# A minibinder for a bacterial SdpR family autorepressor

The target was a bacterial autorepressor, a transcription factor of the SdpR family.

Target sequence: MNDVFKALADPTRRAILEMLRKREMTAGEIAAQFSLAKPTLSGHLNVLLGADLVHREREGTTLIYHLKLSVLEEAWLRLASSMKLGQVKSATSQQARNLSSCTTDPTVDPVPSSPSR

Starting binder sequence: SPYLIALRFLRRILREKGSVAEKREALAALRFLAAAFRVTASPEYVAKKFPPGSRPSNERRAMILTQADDVEAALDQATREVNQ

Here is the predicted structure of the unmutated complex.
């Protein structure tokens, strides 16, 4: 989870992933899209590999990078789970109660205006 | 829901992270995740992920798209607040 979020907190890495969402690419093809020194691009790709956001497949002497979209989906779900274990459960309840307080039900005992009739 | 979870995380980022640049990058990372979540409702993803008899319902896909829209709207508001 933290590794995925840290990997996504860089505009170059997000752009690489956006290109890979459309099709798989070699490192050379990725480099052609950016004005980056080779060591800098390699660093970005290594961060993406370490976060498991991309898969590197070897075809002969060529390395082809693939987006692992399921990892992004899982990262979203894990973020949701992490927040349920922490502060987000309270915020969700407060948000629902706040909406009710703003419009209809300021307290528990009296239901405003029409409990049935 | 993913919207309420994203909203709570955004508020934490806005309170706790340091520079405007760092906050912008955190918001952009969440926007990228929301876009990825939207893709899970796409016909292409569903066709690759699920055999025809076990694909998510149209109602499930519509729910995913609505949640992604809601998260992106919350991210737009948070971005405006950071940029003030």
């Amino acid at each position: 989870m933290n590794d995925v979020f840290k990997a996504l907190a860089d505009p170059t890495r997000r752009a690489i992933l956006e290109m890979l969402r459309k099709r798989e690419m070699t490192a050379g093809e990725i480099a052609a899209q950016f004005s980056l020194a080779k060591p800098t691009l390699s660093g970005h790709l290594n961060v993406l590999l370490g976060a498991d956001l991309v898969h590197r497949e070897r075809e002969g002497t060529t390395l082809i990078y693939h987006l692992k979209l399921s990892v992004l989906e899982e990262a979203w779900l894990r973020l949701a789970s992490s927040m349920k274990l922490g502060q987000v459960k309270s915020a969700t309840s407060q948000q629902a109660r706040n909406l009710s307080s703003c419009t209809t039900d300021p307290t528990v005992d009296p239901v405003p205006s029409s409990p049935s009739r | 829901s993913p919207y309420l979870i994203a909203l709570r995380f955004l508020r934490r980022i806005l309170r706790e992270k340091g520079s405007v640049a760092e906050k912008r990058e955190a918001l952009a990372a969440l926007r990228f995740l929301a876009a990825a979540f939207r893709v899970t409702a796409s016909p292409e993803y569903v066709a690759k992920k699920f055999p025809p008899g076990s694909r998510p319902s149209n109602e499930r896909r519509a729910m995913i798209l609505t949640q992604a829209d809601d998260v992106e709207a919350a991210l737009d508001q948070a971005t405006r607040e950071v940029n003030q």

All structures and binding outcomes described here were predicted by computation, and none was measured in a laboratory.

## The first two binder helices

The first candidate, F9L/F37I, underperformed the starting binder in silico, so the start remained the working design. Binder F9 had rested against target F5, L79 and M83, and binder F37 against target W76. With both rings replaced, the complex could not be modelled reliably. The aliphatic side chains may have fitted these surfaces less well, though neither mutation was tested alone.

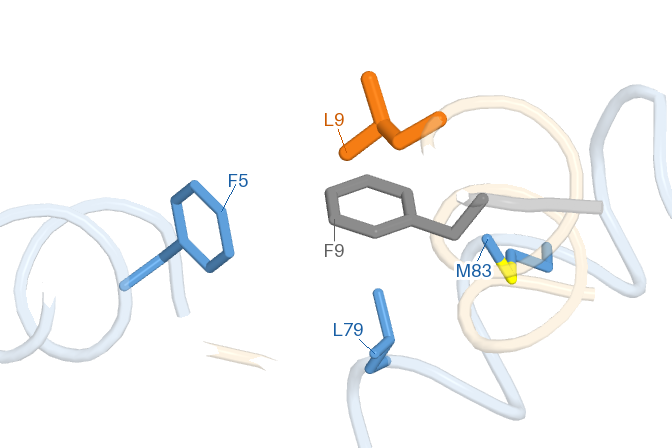
F9L is overlaid on the earlier pose, with the old side chain in gray, the new one in orange and target F5, L79 and M83 in blue. Only one of the repeated predictions is pictured each time, with dashes for its possible hydrogen bonds; some don't hold up in repeat predictions, and the text doesn't count them.

I5S outperformed the start by a wide margin in silico and became the working design. The isoleucine had packed against target A80 and M83, whereas serine only grazed M83 and L85. The binder shifted, bringing its F9, L30 and V39 against target S82, L79 and R21, respectively, while its R8 and L33 lost packing on target Q87 and W76. The smaller residue plausibly let the helices settle more favorably.

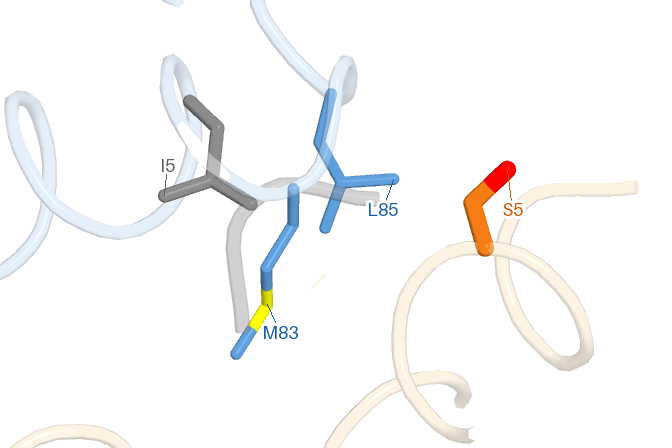
I5S is shown near target M83 and L85, with the old binder laid onto the new pose.

Next came F37W/R60Y, which greatly underperformed in silico. In the working design, binder F37 lay among target E73, W76, L77 and V88, but tryptophan reached only W76. Binder R60 had touched target A91, and tyrosine found no steady partner. The pose moved, and binder Q67 lost its contacts with target W76 and L85. The larger ring at 37 may have been hard to accommodate.

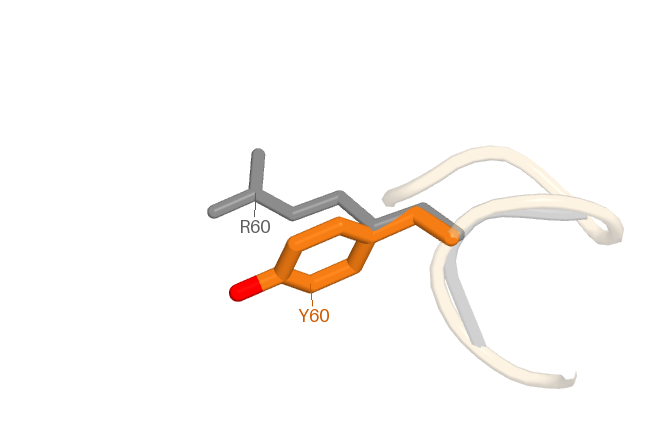
R60Y is shown with the old binder laid onto the new pose and no target residue near enough to draw.

L33E/F37M also underperformed heavily in silico and was set aside. Binder L33 had nestled against target L8 and L72, where a glutamate would probably pay a high price for shedding its water. No dependable pose emerged, however, and the effect of replacing the ring at 37 with methionine could not be separated.

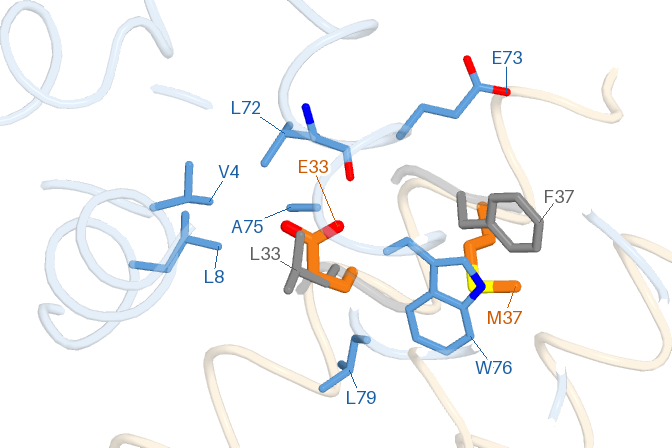
L33E/F37M is overlaid on the earlier pose, among target residues including L8, L72 and W76.

With K17F/F37A, the candidate outperformed the working design in silico and replaced it. Binder K17, in a loop, had scarcely reached target F5, whereas phenylalanine packed against that aromatic side chain. Alanine at 37 kept only the contact with target W76. In the shifted pose, binder A6 and L10 met target M83, and binder L33 returned to W76 as binder Q67 left it. Either the added ring or the reduced bulk could have supplied the gain.

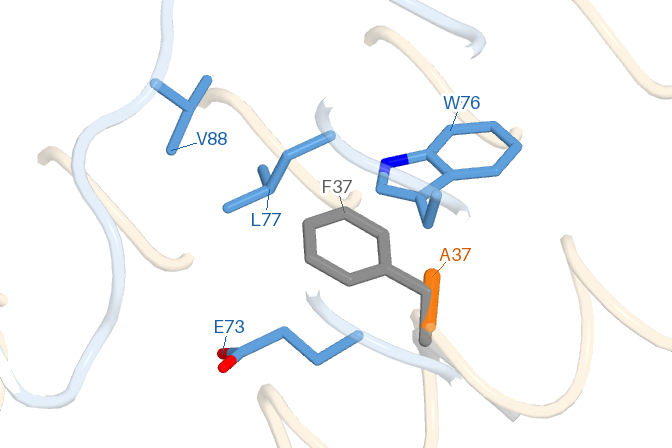
F37A is shown with target E73, W76, L77 and V88.

## The later helices and the middle of helix 2

R60Y/Q67L ran level with the working design in silico and was not kept. Binder R60 had formed a salt bridge with target E73, touched V88 and A91, and hydrogen-bonded to the K89 backbone. Tyrosine made just a hydrogen bond to E73, which binder Y45 and K49 now also engaged. Leucine at 67 gave up hydrogen bonds to the backbone of target L85 and G86 but added packing on W76. These exchanges may have cancelled out.

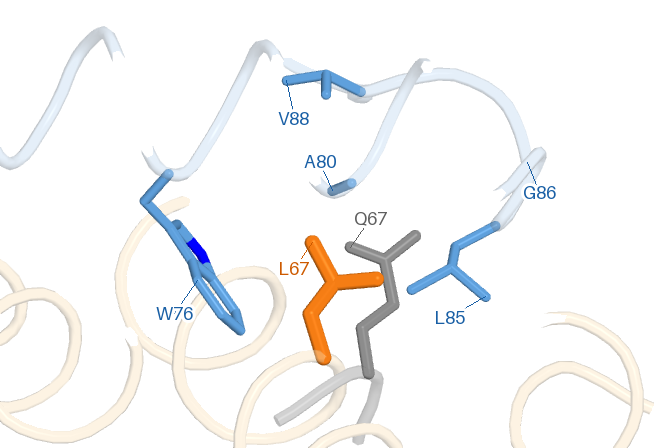
Q67L is shown with target W76, A80, L85, G86 and V88.

The F32N/R55Q candidate underperformed severely in silico. Binder F32 had spanned target L8, R14, L17, E18 and L72, while the small, polar asparagine merely brushed E18. Neither residue at binder position 55 held a steady contact, so the missing ring was the likelier cause. A phenyl group can cover both leucines and the hydrocarbon stems of charged side chains.

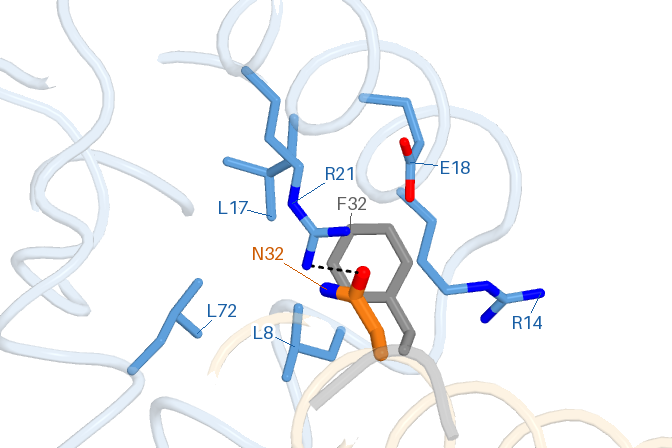
F32N is shown with target L8, R14, L17, E18, R21 and L72.

Y45I/R55K underperformed in silico as well. Isoleucine packed against target L69 as tyrosine had, position 55 again had no steady partner, and binder K49 gained a salt bridge to target E73. These contacts did not explain the decline.

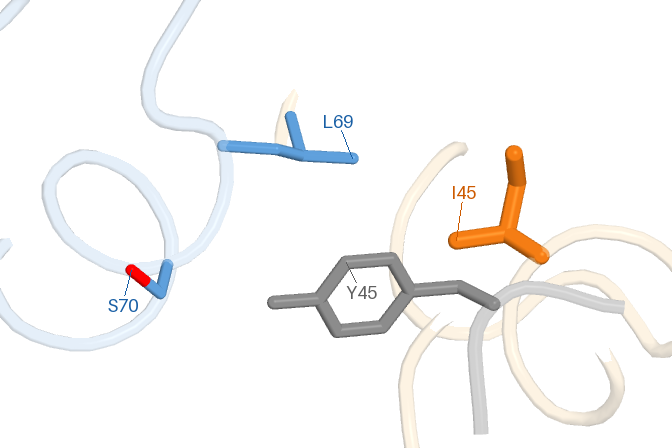
Y45I is shown beside target L69 and S70.

Tried alone, Y45M underperformed in silico, leaving the working design unchanged. Methionine made only glancing contact with target L69, and binder L33 parted from target L79. Together with the isoleucine candidate, this suggested that the broad tyrosine ring suited the position better than an aliphatic chain.

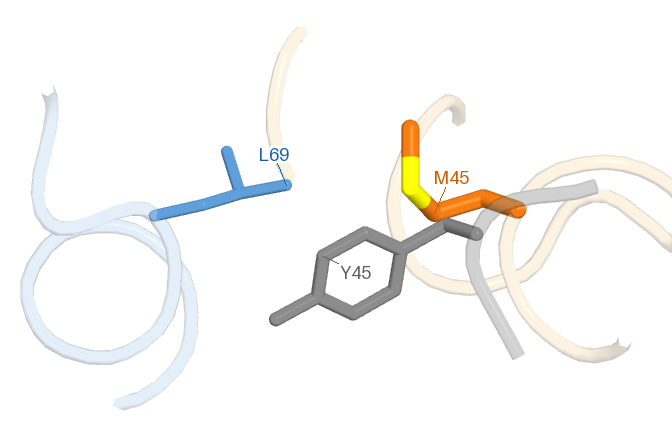
Y45M is shown beside target L69, with the old binder laid onto the new pose.

K48R/R60Y outperformed the working design in silico, and both mutations were carried forward. Neither lysine nor arginine at 48 engaged the target steadily. Tyrosine at 60 again exchanged the arginine's contacts for a hydrogen bond to target E73, joined by a hydrogen bond from binder Y45 and a salt bridge from binder K49. Such partners suit a carboxylate, but the same network had appeared with R60Y/Q67L without a net gain. Q67L may have offset its benefit there, or K48R may have helped indirectly here.

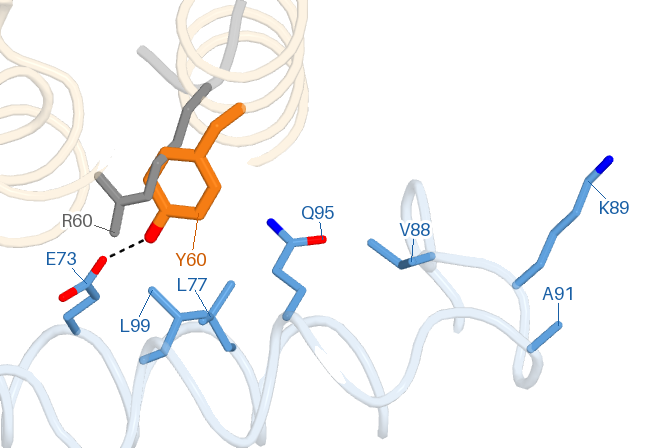
R60Y is shown with target residues including E73, V88, K89 and A91.

## Along helix 2

E25G/A26L roughly matched the working design in silico and was not adopted. Glycine removed the salt bridge from binder E25 to target R14, and leucine at 26 touched target F5 more lightly than alanine had. Nearby packing rearranged, with binder L33 moving from target L8 to F5. The salt bridge therefore seemed dispensable, at least in this pairing.

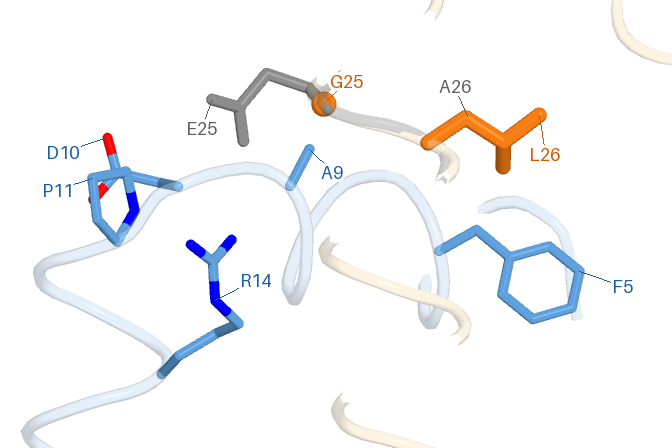
E25G/A26L is shown with target F5, A9, D10, P11 and R14.

The single mutation F32K underperformed drastically in silico. The phenylalanine had lain against target L8, R14 and L17, and the lysine variant could not be placed with confidence. Lysine probably lacked the flat nonpolar surface this site favored, besides bringing a positive charge near R14.

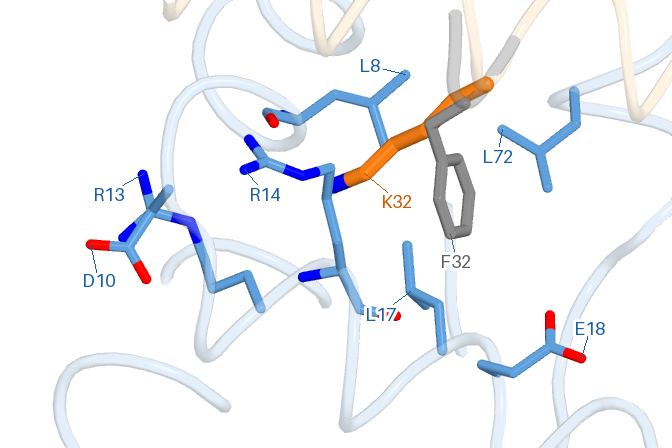
F32K is overlaid on the earlier pose, among target residues including L8, R14, L17 and E18.

V39Y/T40Y underperformed the working design in silico. Tyrosine at 39 kept the valine's contact with target R21 and added L69, while tyrosine at 40 touched target L69 and E73 as threonine had. The pose shifted, however, and binder Y45 and K49 both lost their hold on E73. The added bulk may have disrupted that polar network.

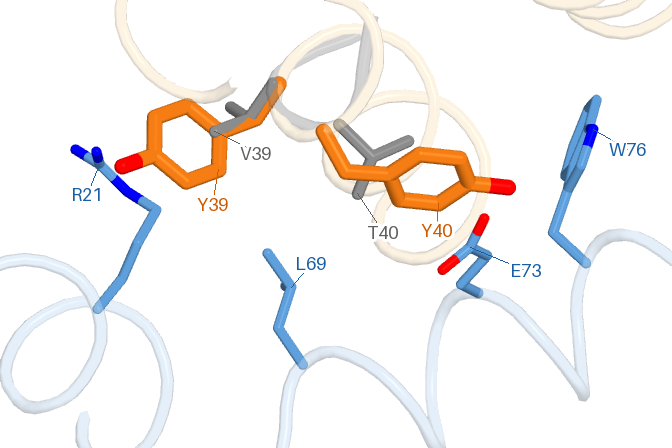
V39Y/T40Y is shown with target R21, L69, E73 and W76, with the old binder laid onto the new pose.

For F32E, the result was a large underperformance in silico. No reliable pose was found, even though glutamate could in principle pair with target R14. Since both charges fared badly here, as had the candidate bearing neutral asparagine, the simplest inference was that the ring's packing against target L8, R14 and L17 mattered most.

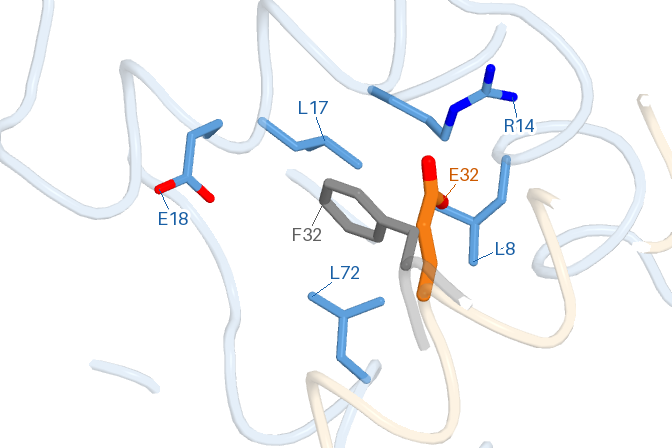
F32E is overlaid on the earlier pose beside target L8, R14, L17, E18 and L72.

A37S/R48T underperformed by a wide margin in silico. Serine still touched target W76, and position 48 remained without a steady partner, but binder L33 lost its packing on W76 and binder Y45 its packing on target E73. A hydroxyl may have been unwelcome against the indole, or the β-branched threonine may have unsettled helix 3. The contacts did not distinguish these possibilities.

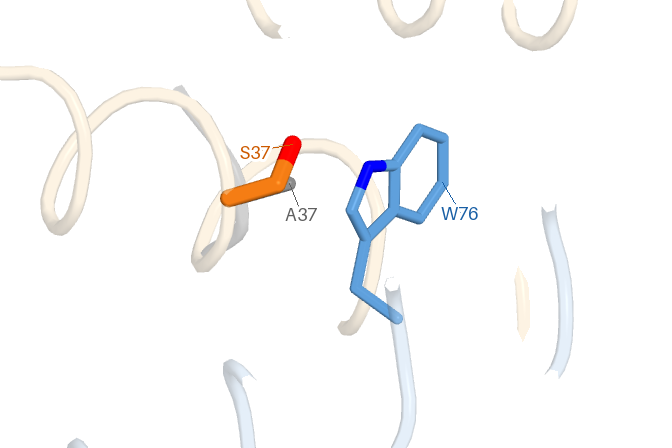
A37S is shown against target W76.

T40I performed on a par with the working design in silico and was not retained. Isoleucine preserved the threonine's contacts with target L69 and E73 and added L72, while binder I64 reached target W76. The position evidently tolerated either β-branched residue, and the extra contacts brought no clear gain in predicted binding.

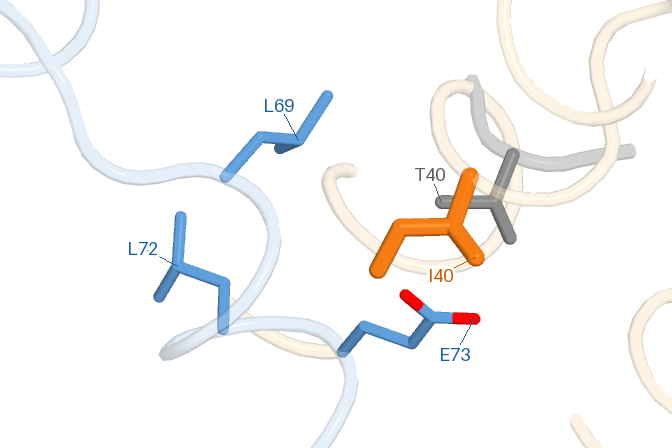
T40I is shown with target L69, L72 and E73.

## The whole interface

The best design overall carried I5S/K17F/F37A/K48R/R60Y. It far outperformed the start in silico, and its interface was predicted with confidence.

Final binder sequence: SPYLSALRFLRRILREFGSVAEKREALAALRFLAAAARVTASPEYVARKFPPGSRPSNEYRAMILTQADDVEAALDQATREVNQ

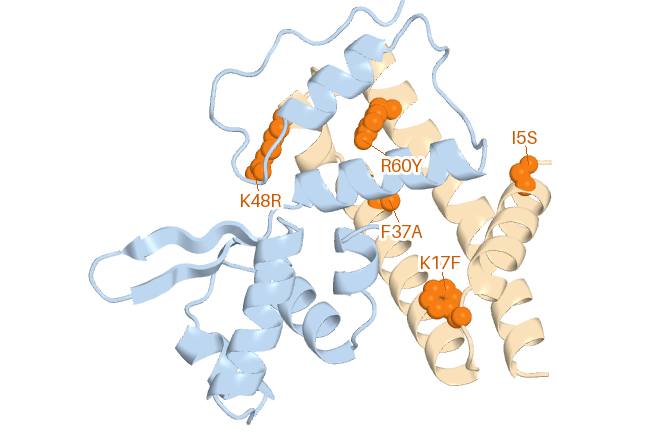
The final complex is shown with the target in pale blue, the binder in pale orange and the side chains that differ from the start as orange spheres.

The predictions favored a nonpolar binder face centered on helix 2. The firmest evidence supported phenylalanine at binder position 32, against target L8, R14 and L17. Paired mutations also pointed to leucine at 33, against target L8, L72 and W76, and to phenylalanines at 9 and 17, covering target M83 and F5, respectively. Beside this face, the favored design surrounded target E73 with hydrogen bonds from binder Y45 and Y60 and a positive charge from binder K49.

Small side chains were favored elsewhere on the binder: serine at 5 and, less certainly because it never changed alone, alanine at 37 against target W76. The predictions argued against polar or charged residues at 32 and aliphatic replacements for Y45, and more tentatively against a charge at 33, serine at 37 or paired bulky rings at 39 and 40.